# A nanobody against the ClpXP specificity-enhancing factor

The starting design is a 115-residue nanobody that sets all three of its binding loops against the ClpXP protease specificity-enhancing factor of Sutterellaceae, on a surface of strands bordered by helices and loops.

Target sequence: MSRPSIKSYLVQAIWNWCTDVGLTPYVLVRVDDNCVVPQEFVEDGQIIFDISSEATHNLVFEDRELSFEARFGERALRCRVPYRNIAGMFPQEEPNKGMMFSPNSDEPDEEIKQTPPKPVFSRVK

Starting design: QLQLVESGGGLVQAGGSMRLSCAASRNLGNGPVGWHRQAPGKQRELVAKINPGQPKYADSVKGRFTISRDNTKNTVYLQMNSLKVEDTAVYYCAALIVSELKWYWGQGTQVTVSS

A model of the two together, with the target as the first chain:
């Protein structure tokens, strides 16, 4: 029996917190062939999305992937991002409140690390 | 390391225009960039940003300010039109370096709008 990704729970928790306190949730994605993203915005194999309710439509935390619609220039695209491709998630306004995920954090049956990726530095102002 | 240097600030009369520039010490590509400002005694606030998707602006500057980038010059711009006294602030450029997941900030440039 496969276990649900712990990363999916962490991503949802940060998203919910950002939404509840009025912060903008950003998700950092390591892009590979399993992602559906606007390739023109990919830099060094990575892309960052604003996934707030204001920037997206039909945001869904599915079993193995995050999906949402967003506009890129004149067109809309339904983006699909497997949780294993999520490298981090943070509020744009307070990046120190976010999390980075290690490359192995979503592997099945791996030893669970005590903490996700190291915290972002704290900054106020 | 990344350095950001703002320029183009100064004194301008209300109703005037000004363009701020932010020179980056290396290529920023299509990574997230933005402008923030801080007036005396107030908290720093977002003015404009570019990230994947459409540019976004603070309500107080919509229709008056335009953010843009020129990747051939590693430069981000803020065109400010119809300036008001309440736009007086230090303006900071910011860029996210994706490989580091770190926002870098410039030193700021003073914009003073006189009536």
């Amino acid at each position: 029996m496969s276990r649900p990704s712990i990363k999916s729970y962490l991503v949802q928790a940060i998203w919910n917190w950002c939404t509840d306190v009025g912060l903008t949730p950003y998700v950092l994605v390591r892009v590979d062939d399993n992602c559906v993203v606007p390739q023109e915005f990919v830099e060094d194999g990575q892309i960052i999305f604003d996934i707030s309710s204001e920037a997206t439509h039909n945001l869904v935390f599915e079993d193995r992937e995050l999906s949402f619609e967003a506009r890129f220039g004149e067109r809309a695209l339904r983006c699909r991002v497997p949780y294993r491709n999520i490298a981090g998630m943070f509020p744009q306004e307070e990046p120190n409140k976010g999390m980075m995920f290690s490359p192995n954090s979503d592997e099945p049956d791996e030893e669970i690390k005590q903490t996700p990726p190291k915290p972002v530095f704290s900054r106020v102002k | 390391q990344l350095q950001l240097v703002e320029s183009g600030g100064g004194l301008v009369q209300a109703g005037g225009s000004m363009r701020l520039s932010c020179a980056a010490s290396r290529n920023l590509g299509n990574g997230p960039v933005g402008w923030h400002r801080q007036a005396p005694g107030k908290q720093r606030e977002l003015v404009a940003k570019i990230n994947p998707g459409q540019p976004k602006y603070a309500d107080s500057v919509k229709g008056r300010f335009t953010i843009s980038r020129d990747n051939t010059k590693n430069t981000v711009y803020l065109q400010m039109n119809s300036l008001k006294v309440e736009d007086t602030a230090v303006y900071y450029c910011a860029a996210l370096i994706v490989s580091e997941l770190k926002w870098y900030w410039g030193q700021g440039t003073q914009v003073t709008v006189s009536s």

Residues are numbered sequentially along each chain, without an antibody scheme. All structures and all verdicts on binding come from computed predictions, and none is measured.

In the binder's CDR1, Asn30 lies against target Phe41 and forms hydrogen bonds with Glu40 and Glu43, while Pro32 rests on target Ile48. In CDR2, Lys49 and Lys56 form salt bridges with target Asp50, Pro52 occupies a hydrophobic patch, and Gln54 reaches target Gly73. CDR3 adds the largely nonpolar contacts of Leu96, Val98, Leu101 and Trp103.

Each step makes one or two replacements in the best design so far and is compared with it.

## 1. Q54Y/L101K

With Q54Y/L101K, the modelled interface deteriorates. Binder Gln54 originally hydrogen-bonds to the backbone of target Gly73, and binder Leu101 lies against target Phe90 and Met100. The replacements bring a bulky ring to the first site and a charge to the second. The variant cannot be placed reliably, so their effects remain unresolved.

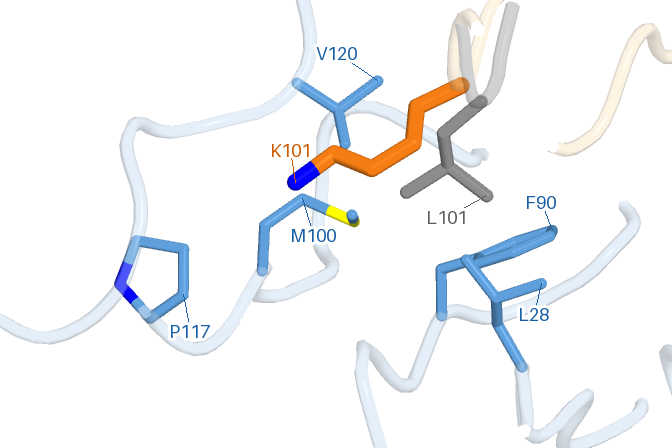
L101K is laid onto the earlier pose, with the old side chain gray, the new one orange, and target residues including Phe90 and Met100 blue. Throughout, dashed lines are the polar contacts of just the one model drawn; the discussion ignores those that don't recur across predictions.

## 2. P52G/V98D

The modelled interface also deteriorates under P52G/V98D. In the starting design, binder Pro52 meets target Phe41, Ile47 and Phe72, and binder Val98 meets target Ile48. No dependable pose emerges for the variant. Glycine removes nonpolar surface and aspartate puts a charge beside a hydrophobic residue, so either could be responsible.

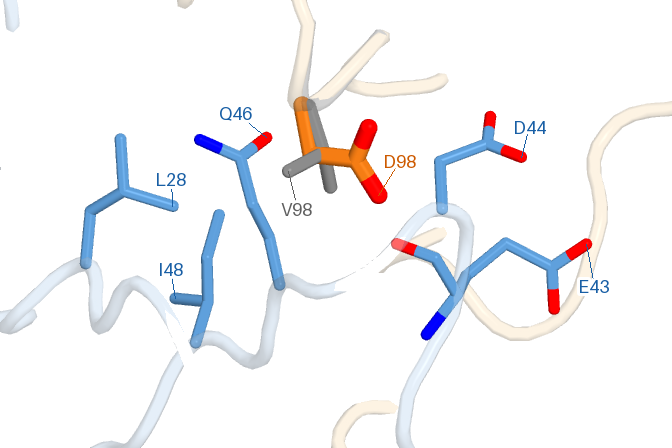
V98D is overlaid on the earlier pose near target Leu28, Asp44 and Ile48.

## 3. N30D

N30D alone makes the modelled interface deteriorate. The amide of binder Asn30 can donate a hydrogen bond to the backbone of target Glu40. Aspartate has a similar shape but lacks that donor, and it brings negative charge near target Glu40 and Glu43. Both are plausible costs, although the variant's position is uncertain.

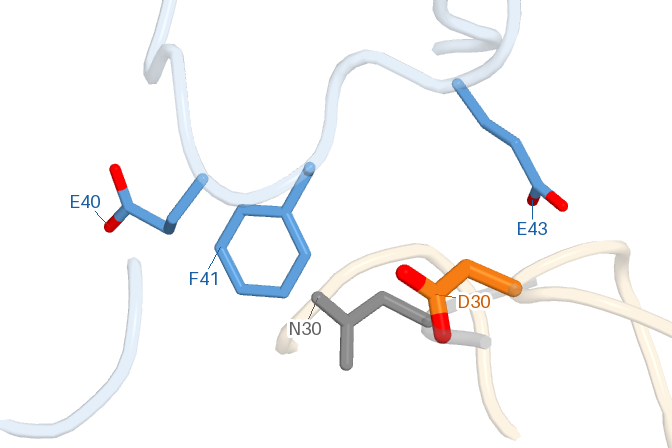
N30D appears with target Glu40, Phe41 and Glu43.

## 4. P52L/G53F

After P52L/G53F, the modelled interface deteriorates. Binder Pro52 already fits against the hydrophobic patch, while its neighbour Gly53 only grazes target Phe41, Arg71 and Phe72. Larger side chains may crowd this spot or change the loop's shape, but there is no trustworthy pose to check.

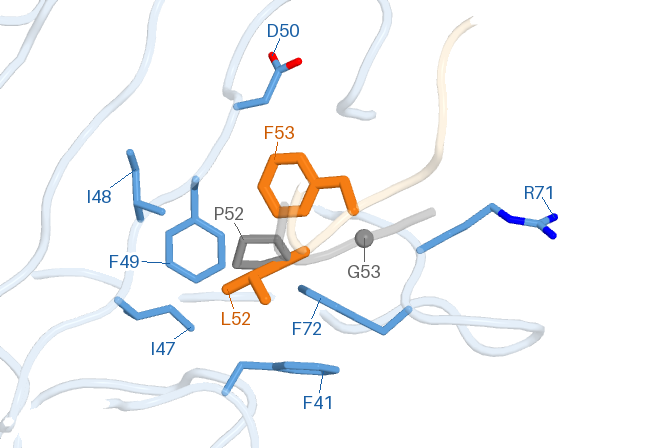
P52L/G53F is shown among target Phe41, Ile47, Arg71 and Phe72.

## 5. L101K

By itself, L101K leaves the modelled interface about level. The lysine gives up leucine's contact with target Phe90, keeps Met100, reaches Pro95 and Asn96, and hydrogen-bonds to the backbone of Gly98. Binder Val98 also shifts from target Ile48 to Leu28.

Lysine's long hydrocarbon stem and polar tip seem to compensate for the lost leucine. The deterioration in step 1 therefore probably involves Q54Y, alone or in combination. The starting design remains the best so far.

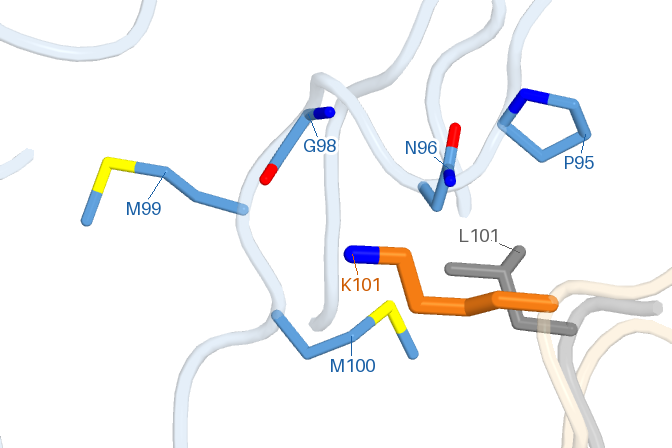
L101K is shown near target Pro95, Asn96, Gly98 and Met100, with the old binder laid onto the new pose.

## 6. Q54H

The modelled interface holds steady with Q54H. Histidine loses glutamine's hydrogen bond to target Gly73 and only brushes Ala55, Ala70, Arg71 and Phe72. That bond thus appears dispensable, but the replacement offers no advantage and is not kept.

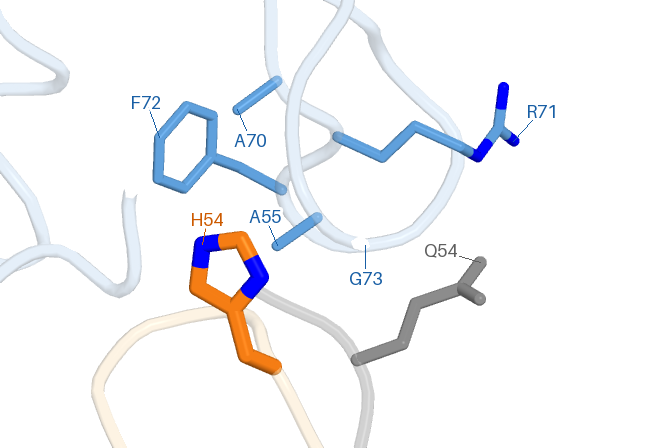
Q54H appears beside target Ala55, Arg71, Phe72 and Gly73.

## 7. K49Q/W103M

K49Q/W103M causes the modelled interface to deteriorate. Neutral glutamine cannot reproduce the salt bridge from binder Lys49 to target Asp50, and methionine lacks the broad ring that binder Trp103 lays against target Gln92 and Pro95. Either loss could matter, and the prediction settles on no clear arrangement.

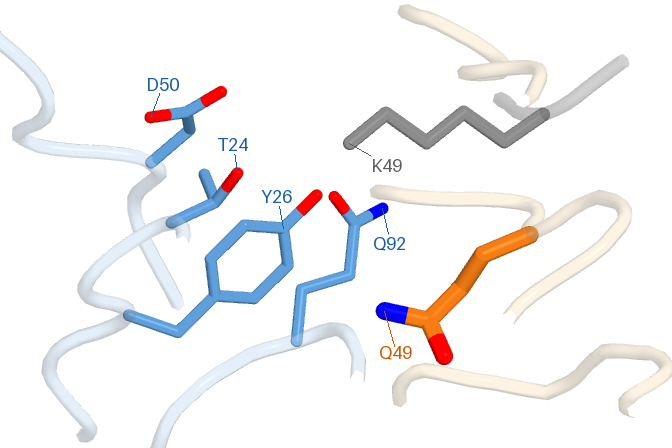
K49Q is drawn with target Tyr26, Asp50 and Gln92.

## 8. G31A/P52S

With G31A/P52S, the modelled interface improves greatly. Binder position 31 makes no lasting target contact before or after. Ser52 gives up proline's contact with target Phe72, retains Phe41 and Ile47, and adds a hydrogen bond to the backbone of Ile48. Binder Asn51 now also touches Ile48 and bonds to its backbone. Target Gly73 exchanges its bond with binder Gln54 for a backbone-to-backbone bond with binder Gly53.

Removing proline's rigid ring plausibly lets CDR2 settle against the target's main chain, although Ala31 may contribute indirectly. Both replacements are carried forward.

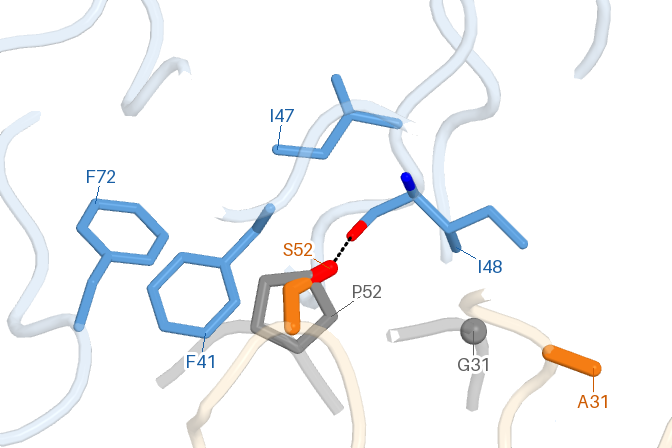
G31A/P52S is shown with target Phe41, Ile47, Ile48 and Phe72.

## 9. S52F

The modelled interface deteriorates sharply with S52F. Binder Ser52 fits against target Phe41 and Ile47 while bonding to the backbone of Ile48, whereas the phenylalanine variant finds no convincing pose. Despite the hydrophobic surroundings, the ring is probably too large, and it also lacks serine's hydroxyl.

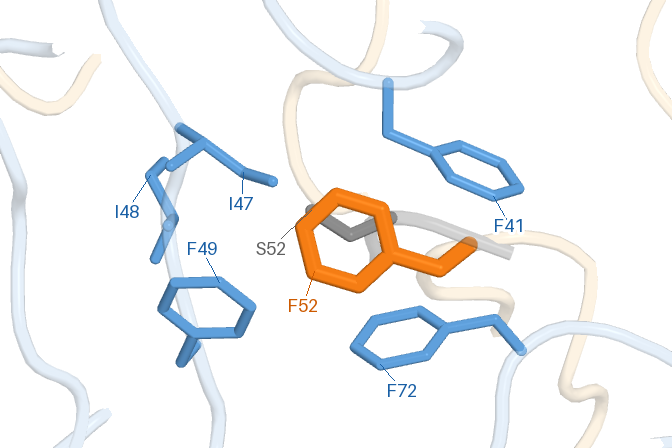
S52F appears among target Phe41, Ile47, Ile48 and Phe72.

## 10. N51V

N51V improves the modelled interface by a wide margin. Valine keeps asparagine's contacts with target Tyr26 and Ile48 and adds Phe49, while surrendering the hydrogen bond to the Ile48 backbone. Target Tyr26 also gains a hydrogen bond from binder Lys49 and a contact with binder Leu96.

A compact nonpolar side chain likely suits these neighbours better than an amide, whose hydrogen bond may not repay the cost of shedding water. Val51 joins the best design so far.

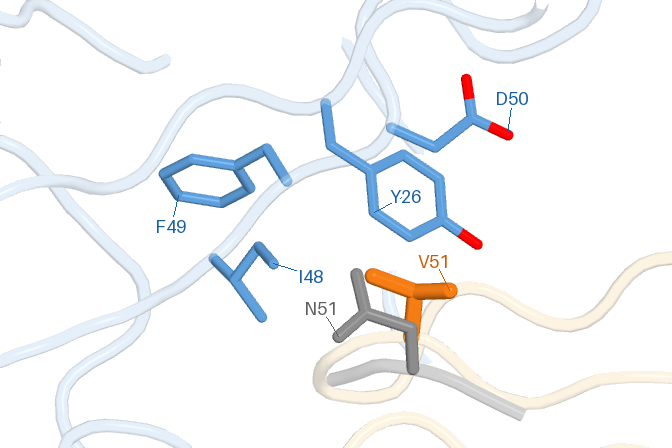
N51V is drawn beside target Tyr26, Ile48, Phe49 and Asp50.

## 11. S52P/V98D

Under S52P/V98D, the modelled interface deteriorates severely. Proline cannot donate a hydrogen bond to the target's Ile48 backbone as serine can, and aspartate introduces charge where binder Val98 now touches target Leu28. The variant has no reliable placement. V98D has appeared in two unfavourable pairs, but both also alter position 52, so its own effect is unknown.

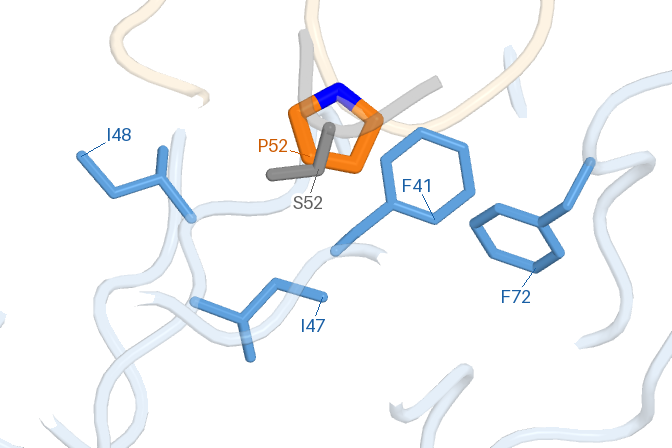
S52P is shown with target Phe41, Ile47, Ile48 and Phe72.

## 12. N30R/Q54Y

N30R/Q54Y brings a large deterioration in the modelled interface. Binder Arg30 touches target Glu43 and preserves the backbone hydrogen bond to it, but loses asparagine's packing and hydrogen bond with target Phe41. Binder Gln54 by now contacts target Phe49, Asp50 and Phe72 and bonds to the Asp50 backbone; tyrosine retains only Phe72. Binder Ser52 also parts from target Phe41. Both larger side chains seem to fit less closely than the amides, though their shares cannot be separated.

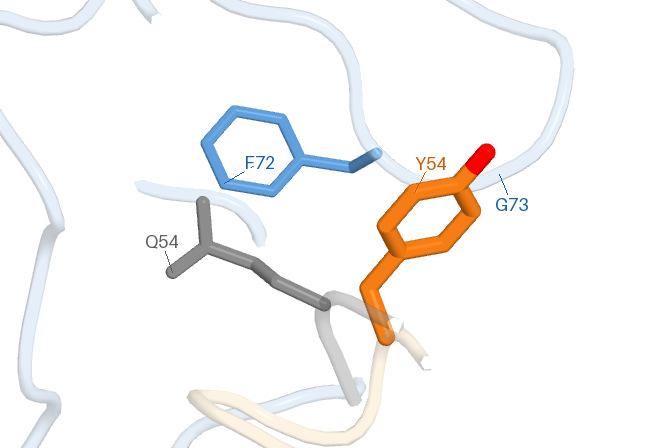
Q54Y appears near target Phe72 and Gly73, with the old binder laid onto the new pose.

## 13. L28V/P55T

The modelled interface improves with L28V/P55T. Binder residue 28 only skims target Glu43 in either form. Binder Pro55 lightly touches target Arg71 and Gly73, whereas threonine has no consistent partner, and binder Lys49 loses its hydrogen bond to target Tyr26. These contacts do not explain the gain. Both replacements are retained.

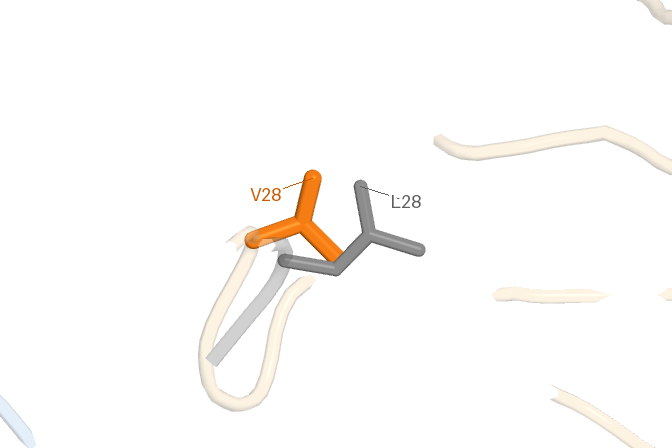
L28V is shown with no target residue close enough to draw.

## 14. S52W/V98Y

With S52W/V98Y, the modelled interface deteriorates greatly. Large aromatic groups replace binder Ser52, beside target Phe41 and Ile47, and binder Val98, beside target Leu28. The resulting pose is uncertain. Crowding by tryptophan would agree with step 9, but tyrosine may add a cost of its own.

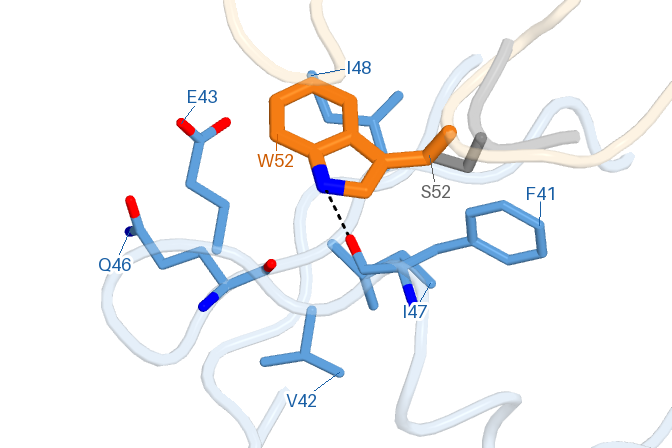
S52W is drawn among target Phe41, Val42, Ile47 and Ile48.

## 15. S52D/G53D

A steep deterioration of the modelled interface follows S52D/G53D. Binder Ser52 and Gly53 bond to the backbone at target Ile48 and Gly73, respectively. Two adjacent carboxylates would be costly to bury near the hydrophobic patch, and losing glycine may strain the loop. No credible pose is available to confirm either idea.

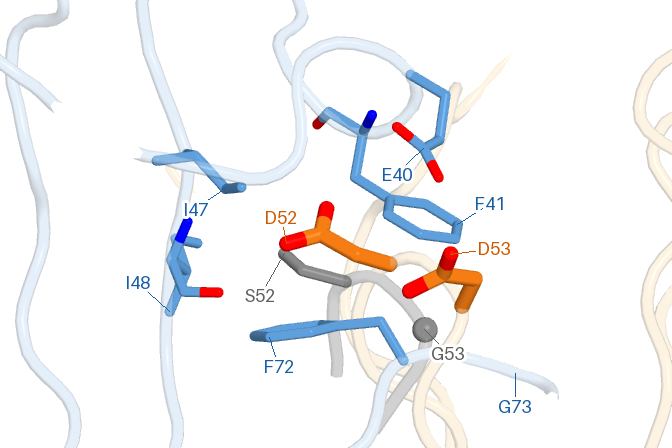
S52D/G53D is laid onto the earlier pose near target Phe41, Ile48, Phe72 and Gly73.

## 16. K102E

K102E leaves the modelled interface essentially unchanged. Neither lysine nor glutamate at this binder position makes a sustained target contact, which probably explains why the charge reversal is tolerated. The replacement is not carried forward.

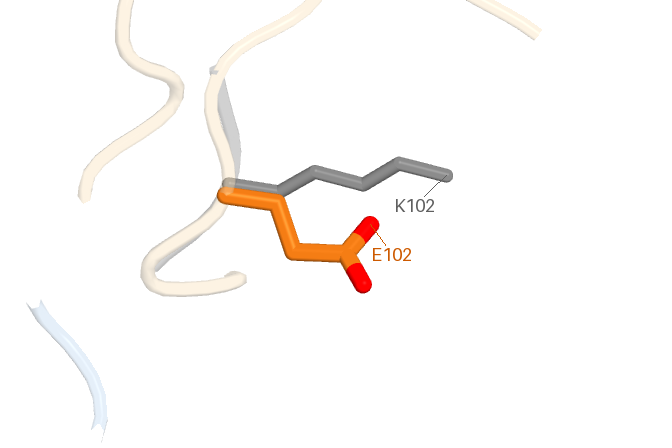
K102E is shown without target residues, as none lies close enough.

## The best design and what the target favours

The best design overall comes from step 13. It carries L28V/G31A/N51V/P52S/P55T, and its interface is confidently predicted and ranks far above that of the start.

Final design: QLQLVESGGGLVQAGGSMRLSCAASRNVGNAPVGWHRQAPGKQRELVAKIVSGQTKYADSVKGRFTISRDNTKNTVYLQMNSLKVEDTAVYYCAALIVSELKWYWGQGTQVTVSS

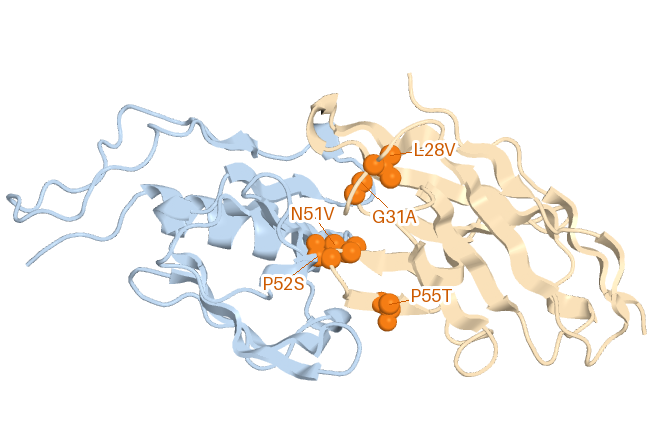
The final complex shows the target in pale blue and the binder in pale orange, with side chains that differ from the start as orange spheres.

The predictions favour a compact CDR2 lying close to the target's backbone. Binder position 51 suits a small hydrophobic residue, valine, against target Tyr26, Ile48 and Phe49. Position 52 suits a small hydrogen-bonding residue, serine, at the backbone of target Ile48, with binder Gly53 bonded to target Gly73.

Polar contacts surround this centre. The amides of binder Asn30 and Gln54 bond to the backbone at target Phe41 and Asp50, respectively, while binder Lys49 and Lys56 pair with target Asp50 and Glu54. Nonpolar side chains cover the rest: binder Pro32 meets target Tyr26 and Ile48, Val98 meets target Leu28, and Leu96, Leu101 and Trp103 share the surface around target Phe90, Pro95 and Met100. In the starting design, position 101 also tolerates lysine and position 54 histidine.

Single replacements give the clearest predicted warnings, against an aromatic ring at binder position 52 and an acid at position 30. Paired replacements suggest further caution with bulk or negative charge at positions 52, 53 and 98, arginine at 30, tyrosine at 54, and the joint loss of Lys49 and Trp103.